Nanobody variants against ribosomal protein bS16c

The nanobody covered a surface where strands and a helix lie side by side on small ribosomal subunit protein bS16c from Cyanophora paradoxa. Tyrosines and aliphatic side chains made up much of this patch, with polar and basic groups among them.

Target sequence: MVKLRLKRYGRKGQVTYRIVAMNNLSRRDGKAIEELGFYNPRTNESSLNIANIKRRIEQGAQPTNTVRYILAKANIL

Starting nanobody: AVQLQASGGGFVQPGGSLRLSCAASGFTDPVLYSGWFRQAPGKEREFVSSIFGIVGIINYADSVKGRFTISRDNSKNTVYLQMNSLRAEDTATYYCAKEFLGGDGRIYTYWGQGTQVTVSS

Backbone model:
Amino acid sequence: MVKLRLKRYGRKGQVTYRIVAMNNLSRRDGKAIEELGFYNPRTNESSLNIANIKRRIEQGAQPTNTVRYILAKANIL
Amino acid sequence: AVQLQASGGGFVQPGGSLRLSCAASGFTDPVLYSGWFRQAPGKEREFVSSIFGIVGIINYADSVKGRFTISRDNSKNTVYLQMNSLRAEDTATYYCAKEFLGGDGRIYTYWGQGTQVTVSS
Repeated sequence: MVKLRLKRYGRKGQVTYRIVAMNNLSRRDGKAIEELGFYNPRTNESSLNIANIKRRIEQGAQPTNTVRYILAKANIL
Repeated sequence: AVQLQASGGGFVQPGGSLRLSCAASGFTDPVLYSGWFRQAPGKEREFVSSIFGIVGIINYADSVKGRFTISRDNSKNTVYLQMNSLRAEDTATYYCAKEFLGGDGRIYTYWGQGTQVTVSS
């Protein structure tokens, strides 16, 4: 089962976030199948690959509650 | 502890303008969502405007579109609501809310105490 997860990267004060597709059995430090978006809170740069996010969901990927919140707020769901 | 301070309310004549501010302090996590809500006496709290930080999505209630403008200054952790062409129906206590992504991956919501806006001739 593929999950859409929010992953936190970087050190304190330099944190960025990515939305990734991952196999449900992958460890937390495991590789992502696909990167679907990012957010840099220091610079306010962000992007969401809406088409690929929708494609993954149509194929049965399960967003975590945090990703579902983000997608709802971004008017994608 | 996270604290939200809403300010900028006051008394104004119909057609006037006010600018509300909502400053957040006491947090280290990114603000994902900032929203303005209002409540008149005897009525339910209603949505006014919001900004979602990740992609900059802005929403307005239909009743305020074209008159109110939400904006932010992330360097100050502050969101603003510019209210123009004010009407008596805009009289309410205005509350800000912010949602944060905690280190545990959960979303936390905080509310300010509110600032009074009174539009009266």

Residues are numbered sequentially along each chain, without an antibody scheme. The binder's CDR1 reached from target Y17 and P41 to Y69 and K73 on the helix. CDR2 lay across that helix and strand residues Y39, S46 and L48, while CDR3 met target L6, Y17, T66 and Y69. All structures and effects came from computational prediction, and none was confirmed by experiment. Each mutant was built on and compared with the reference, the best design up to that point.

1. P30I replaced a CDR1 proline that rested against target Y17 and P41. The mutant scored below the starting design, which remained the reference. No reliable pose was obtained, so the new contacts were unknown. The compact ring may have suited that spot or helped to shape the loop.

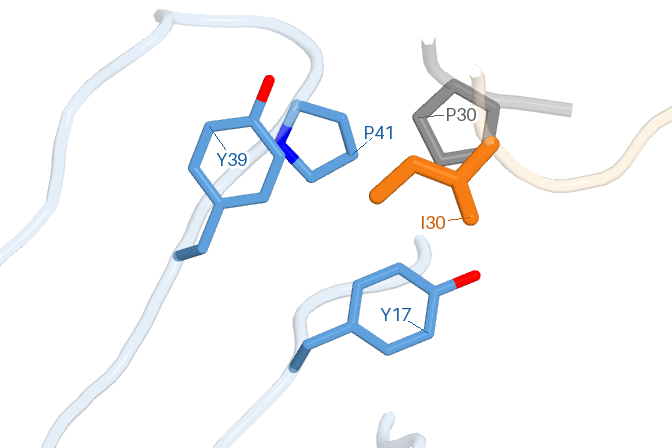
Binder P30I with target Y17, Y39 and P41, with the old side chain gray, the new one orange and target residues blue. Each close-up shows one of several predicted models, with close polar atoms joined by dashes; some don't hold up in repeat predictions, and the text doesn't count them.

2. Y33E put an acid in place of the CDR1 tyrosine lying against target K73. The predicted effect was probably negative, and the mutation was dropped. The complex could not be modelled with confidence. Although glutamate can pair with lysine, a ring against the lysine's hydrocarbon stem may have been worth more.

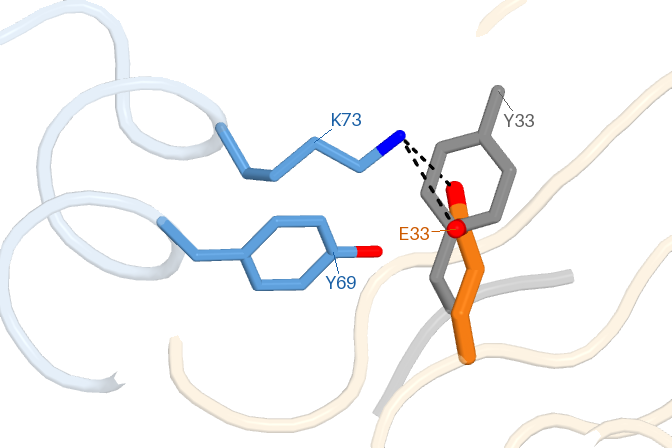
Binder Y33E with target Y69 and K73.

3. L101Q changed the CDR3 leucine that sat on target strand residues L6 and Y17. This was a poorer predicted binder than the reference. Its placement was uncertain, but a polar amide would plausibly be a poor substitute for leucine on such a nonpolar patch.

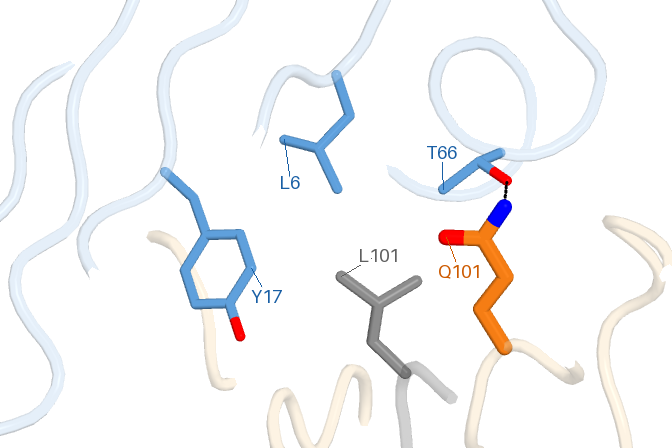
Binder L101Q beside target L6, Y17 and T66.

4. L32F and F52Y enlarged two side chains facing the target helix. CDR1 L32 had touched target Y69, and CDR2 F52 had covered Y69, I70, K73 and A74. The pair scored below the reference and gave no dependable pose. Crowding by the new ring or burial of the hydroxyl could have been responsible.

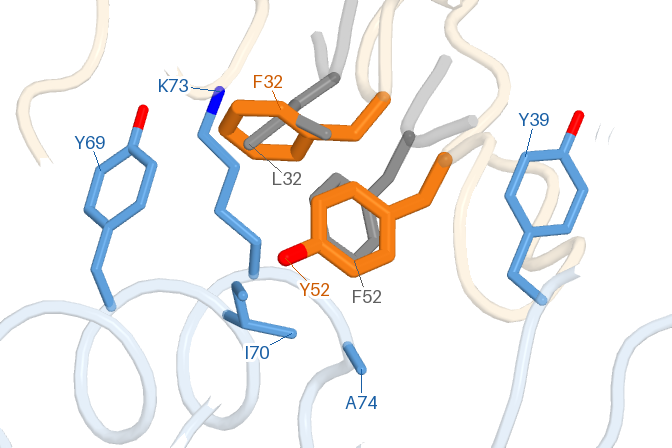
Binder L32F and F52Y with target Y39, Y69, I70, K73 and A74.

5. R106E reversed the charge of a CDR3 residue that had no consistent contact with the target. The predicted effect was positive, and this mutant became the reference. The glutamate only grazed target T66, so direct contacts did not explain the gain. A more negative loop may have suited a site bearing target R8 and K73.

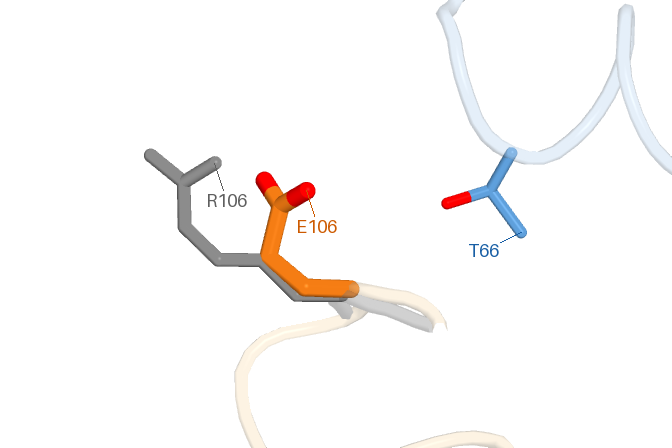
Binder R106E near target T66.

6. E99D shortened a CDR3 acid, and G105L added a side chain to the same loop. E99 had packed against and hydrogen-bonded to target Y69 and formed a salt bridge with K73, while the G105 backbone bonded to target T66. The mutant scored far above the reference, and both mutations were carried forward. D99 kept the Y69 contacts without the salt bridge. L105 kept the backbone bond and also lay against target L6, R8 and Y17. That added packing was a likely source of the gain, though the two mutations were not separated.

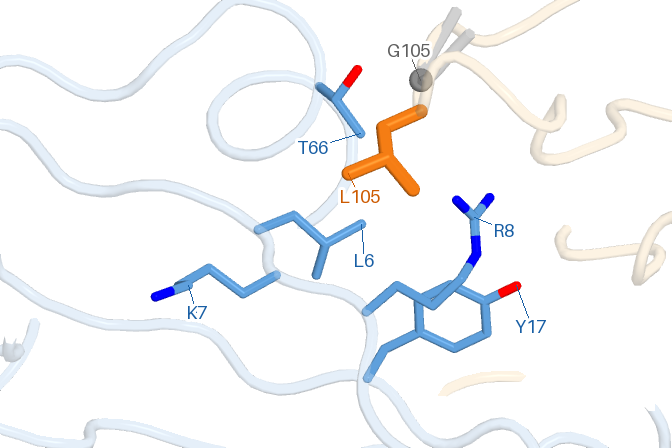
Binder G105L with target L6, K7, R8, Y17 and T66.

7. F52N and L105E made two hydrophobic binder positions polar. F52 had covered the target helix, and L105 had lain on target L6, R8 and Y17. The result was a far poorer predicted binder, with no trustworthy pose. Loss of nonpolar packing at either site, or at both, could have accounted for it.

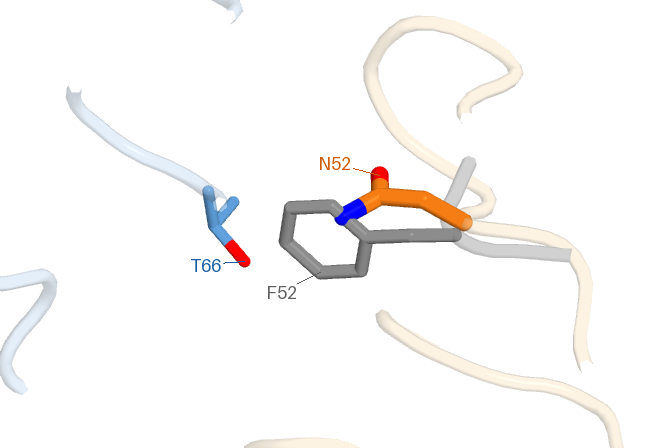
Binder F52N with target T66, the old binder laid onto the new pose.

8. V31I and V55L each added a carbon. CDR1 V31 had only brushed target Y39, whereas CDR2 V55 touched target L48 and made a backbone hydrogen bond to S46. This was a better predicted binder and became the reference. I31 remained marginal, while L55 kept the valine's contacts and reached target S47. Binder L32 lost its contact with target Y69. Fuller coverage of the strand may have helped, but neither mutation was tested alone.

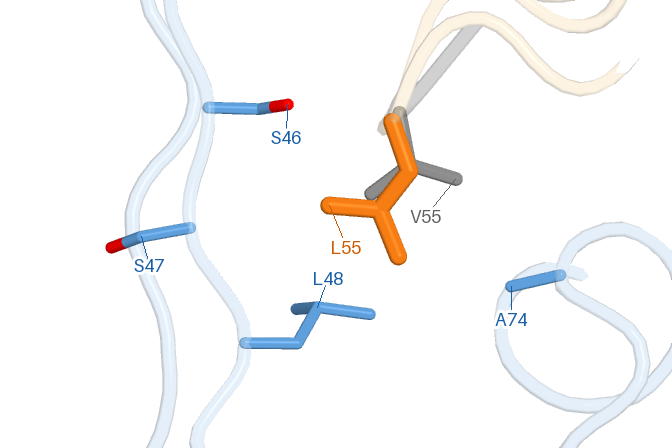
Binder V55L with target S46, S47, L48 and A74.

9. G103P and L105G altered CDR3, where the G103 backbone had hydrogen-bonded to target R8 and L105 had packed against target L6 and Y17. The predicted effect was negative. P103 scarcely reached R8, and G105 retained only the backbone bond to target T66. Binder L32 regained target Y69, apparently too little to offset the lost bond and packing.

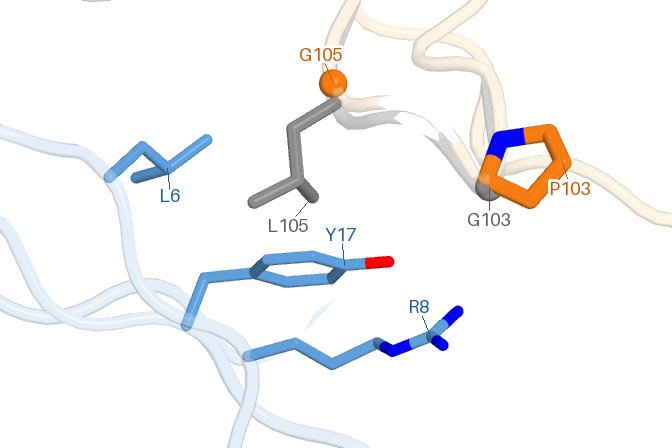
Binder G103P and L105G with target L6, R8 and Y17.

10. G103R and L105G changed the same two positions, the glycine bonded to target R8 and the leucine on target L6 and Y17. The mutant scored slightly below the reference. R103 lay against R8, bringing like charges together, and the leucine's packing was gone. Contact along the arginine may have repaid part of that loss despite the repulsion.

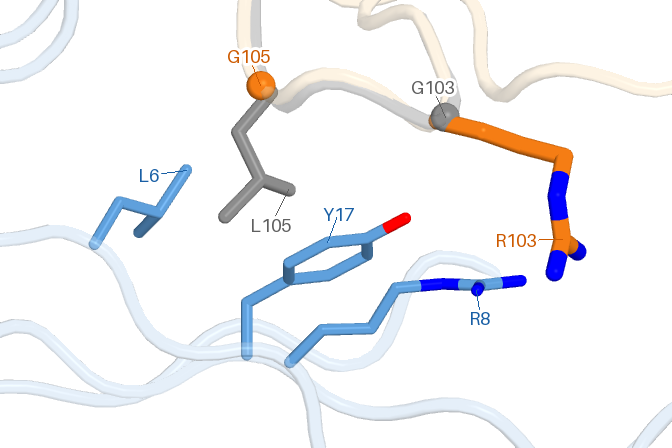
Binder G103R and L105G with target L6, R8 and Y17.

11. L101G removed the other CDR3 leucine on target L6 and Y17, and G102Q extended a neighbour that had just skimmed target R8. The predicted effect was strongly negative. G101 hardly met target T66, and Q102 found no stable partner. The pose shifted: binder L32 moved from target Y39 onto the helix, while binder P30 and F52 lost target P41 and A74, respectively. Together with L101Q, this suggested that the leucine helped to seat the nanobody.

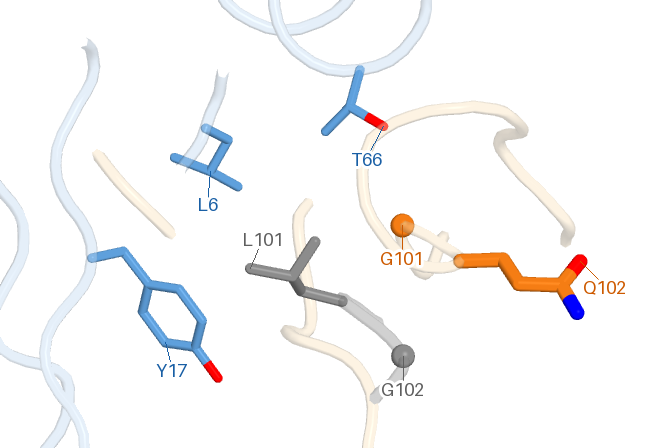
Binder L101G and G102Q with target L6, Y17 and T66.

12. L55N replaced the CDR2 leucine on target S47 and L48, and I107Y replaced the CDR3 isoleucine on target T66 and Y69. The mutant scored far below the reference and could not be placed reliably. An amide beside L48 or a bulky ring against the helix might each have been costly.

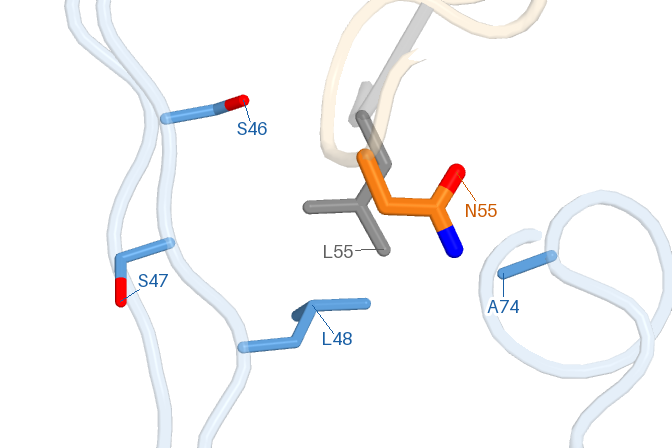
Binder L55N beside target S46, S47, L48 and A74.

13. L32R and G103Y introduced large side chains where the binder's leucine had touched target Y39 and its glycine had bonded to target R8. This was a much poorer predicted binder, and its pose was unresolved. A charge among the target's tyrosines may have been hard to accommodate, though the CDR3 change could also have contributed.

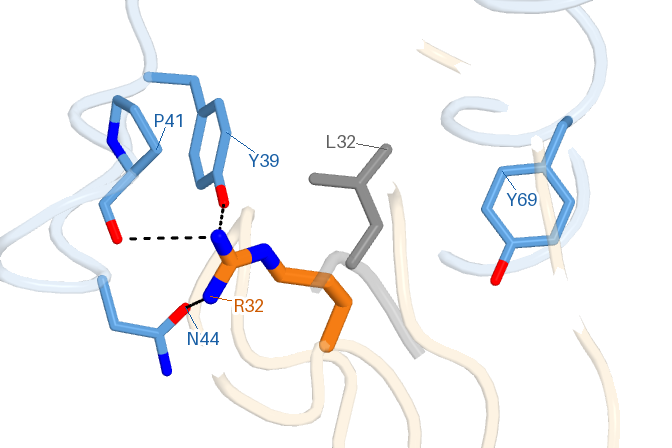
Binder L32R with target Y39, P41, N44 and Y69.

14. L105G and I107V trimmed CDR3 side chains that had rested on target L6 and Y17, and on T66 and Y69, respectively. The pair scored below the reference. G105 kept only its backbone bond, V107 touched only Y69, and binder G103 lost its bond to target R8. Contacts appeared elsewhere, including hydrogen bonds from binder I31 to target Y39 and binder R72 to target N44, but these seemingly did not make up for the thinner CDR3 packing.

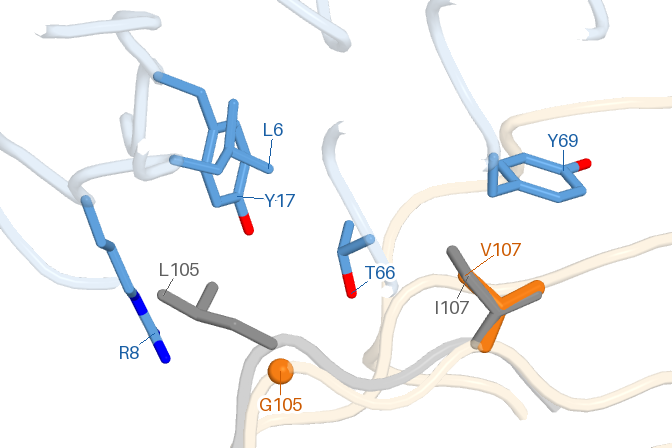
Binder L105G and I107V with target L6, R8, Y17, T66 and Y69.

15. I54T put a smaller, polar residue in CDR2, where isoleucine had nestled among target Y39, L48 and I70. The predicted effect was large and negative. T54 touched target Y39 and N44 and hydrogen-bonded to S46, but no longer reached L48 or I70. Binder L55 lost its backbone bond to S46, and binder F52 left target Y69. A hydrophobic bridge between strands and helix appeared to matter much more than the new hydrogen bond.

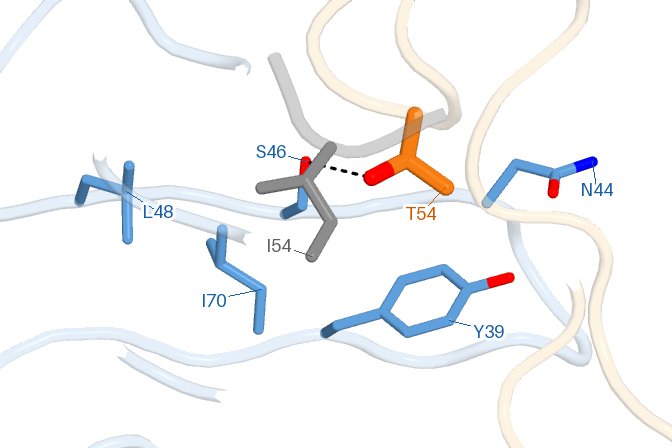
Binder I54T among target Y39, N44, S46, L48 and I70.

16. L55W enlarged the binder's leucine on target S47 and L48, and E106Q neutralised its glutamate at the edge of target T66. The mutant was a far poorer predicted binder. W55 spread over target S46, S47, L48 and I70 and bonded to the S47 backbone, while Q106 stayed peripheral. Other hydrogen bonds formed, yet binder P30, L32 and F52 lost target P41, Y39 and Y69, respectively. The indole may have disturbed the wider fit, and losing the negative charge may have added to the cost.

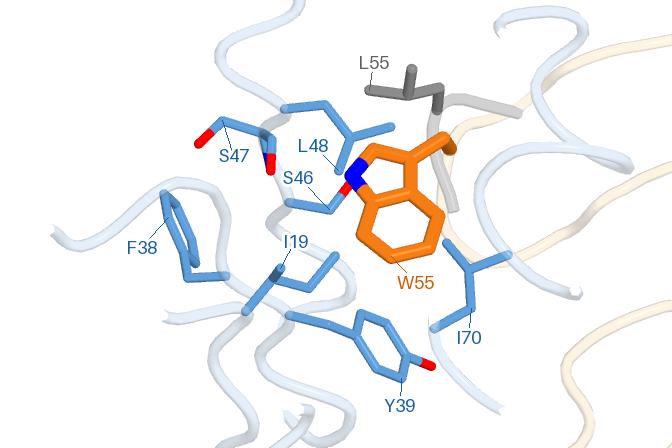
Binder L55W with target residues including Y39, S46, S47, L48 and I70.

17. D99F and G103Y placed aromatic rings in CDR3, at the aspartate hydrogen-bonded to target Y69 and the glycine bonded to target R8. The mutant scored far below the reference. Y103 kept the backbone bond and packed against R8, but F99 lay on target K73 instead of Y69, and binder F52 and I107 also lost Y69. Disruption around that tyrosine seemed the likelier cause, although G103Y was never tested alone.

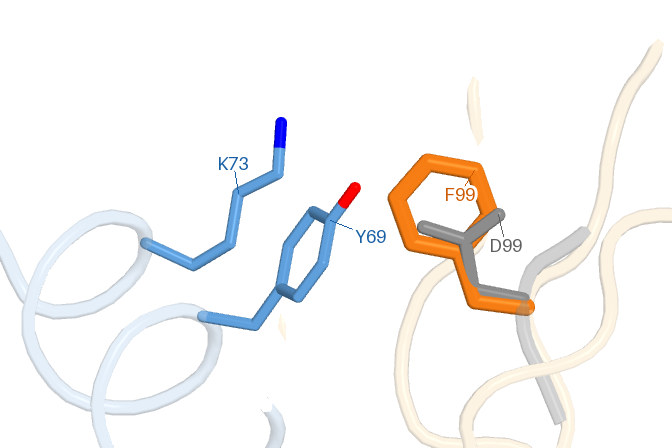
Binder D99F with target Y69 and K73.

18. G103P and I107V changed the CDR3 glycine bonded to target R8 and the isoleucine on target T66 and Y69. The predicted effect was about neutral, and the reference was retained. P103 kept the backbone bond, while V107 lost T66. Binder G102 and L105 gained contacts with R8, and binder L32 with Y69, perhaps in compensation. Tolerance of this pair pointed to L105G as the main liability in mutants 9 and 14.

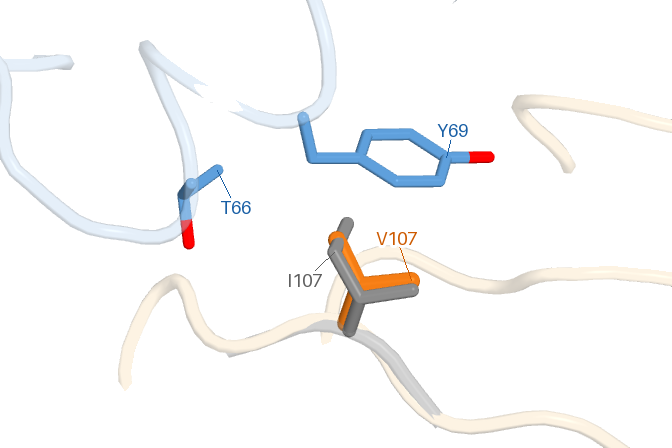
Binder I107V beside target T66 and Y69.

The best design overall was mutant 8, which carried V31I, V55L, E99D, G105L and R106E. It was a far better predicted binder than the start, and its interface was modelled with confidence.

Final nanobody: AVQLQASGGGFVQPGGSLRLSCAASGFTDPILYSGWFRQAPGKEREFVSSIFGILGIINYADSVKGRFTISRDNSKNTVYLQMNSLRAEDTATYYCAKDFLGGDLEIYTYWGQGTQVTVSS

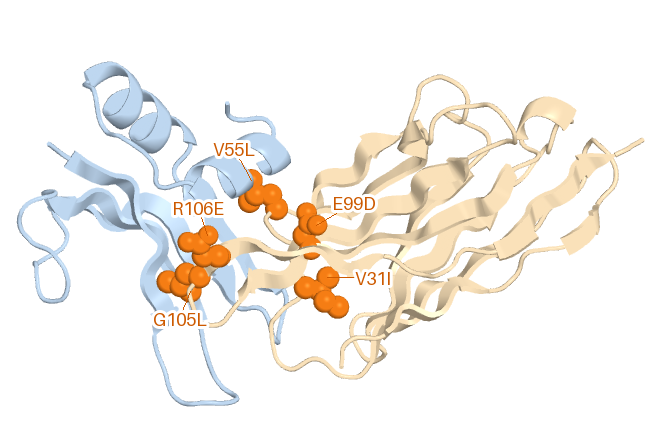
The whole final complex, with the target pale blue, the binder pale orange and side chains that differ from the start as orange spheres.

The predictions favoured a binder that covered the target's strands and helix with closely fitted hydrophobic side chains. In CDR3, this meant leucines at 101 and 105 over target L6 and Y17. In CDR2, it meant F52 along the helix, I54 between target Y39, L48 and I70, and a medium-sized aliphatic residue at 55. CDR1 contributed P30 against target Y17 and P41, L32 against Y39 and, less certainly, Y33 against K73. Among these packing positions, single mutations supported 30, 54 and 101 most directly.

The favoured polar features were a short acid at binder 99 bonded to target Y69, glutamate rather than arginine at binder 106, and backbone hydrogen bonds to target R8, S46 and T66. The predictions went against mutants that stripped the hydrophobic positions or made them polar, and against those with larger aromatic residues at binder 32, 52, 55, 99 or 107, although these all came in pairs. Extra hydrogen bonds did not rescue a design that had given up its nonpolar packing.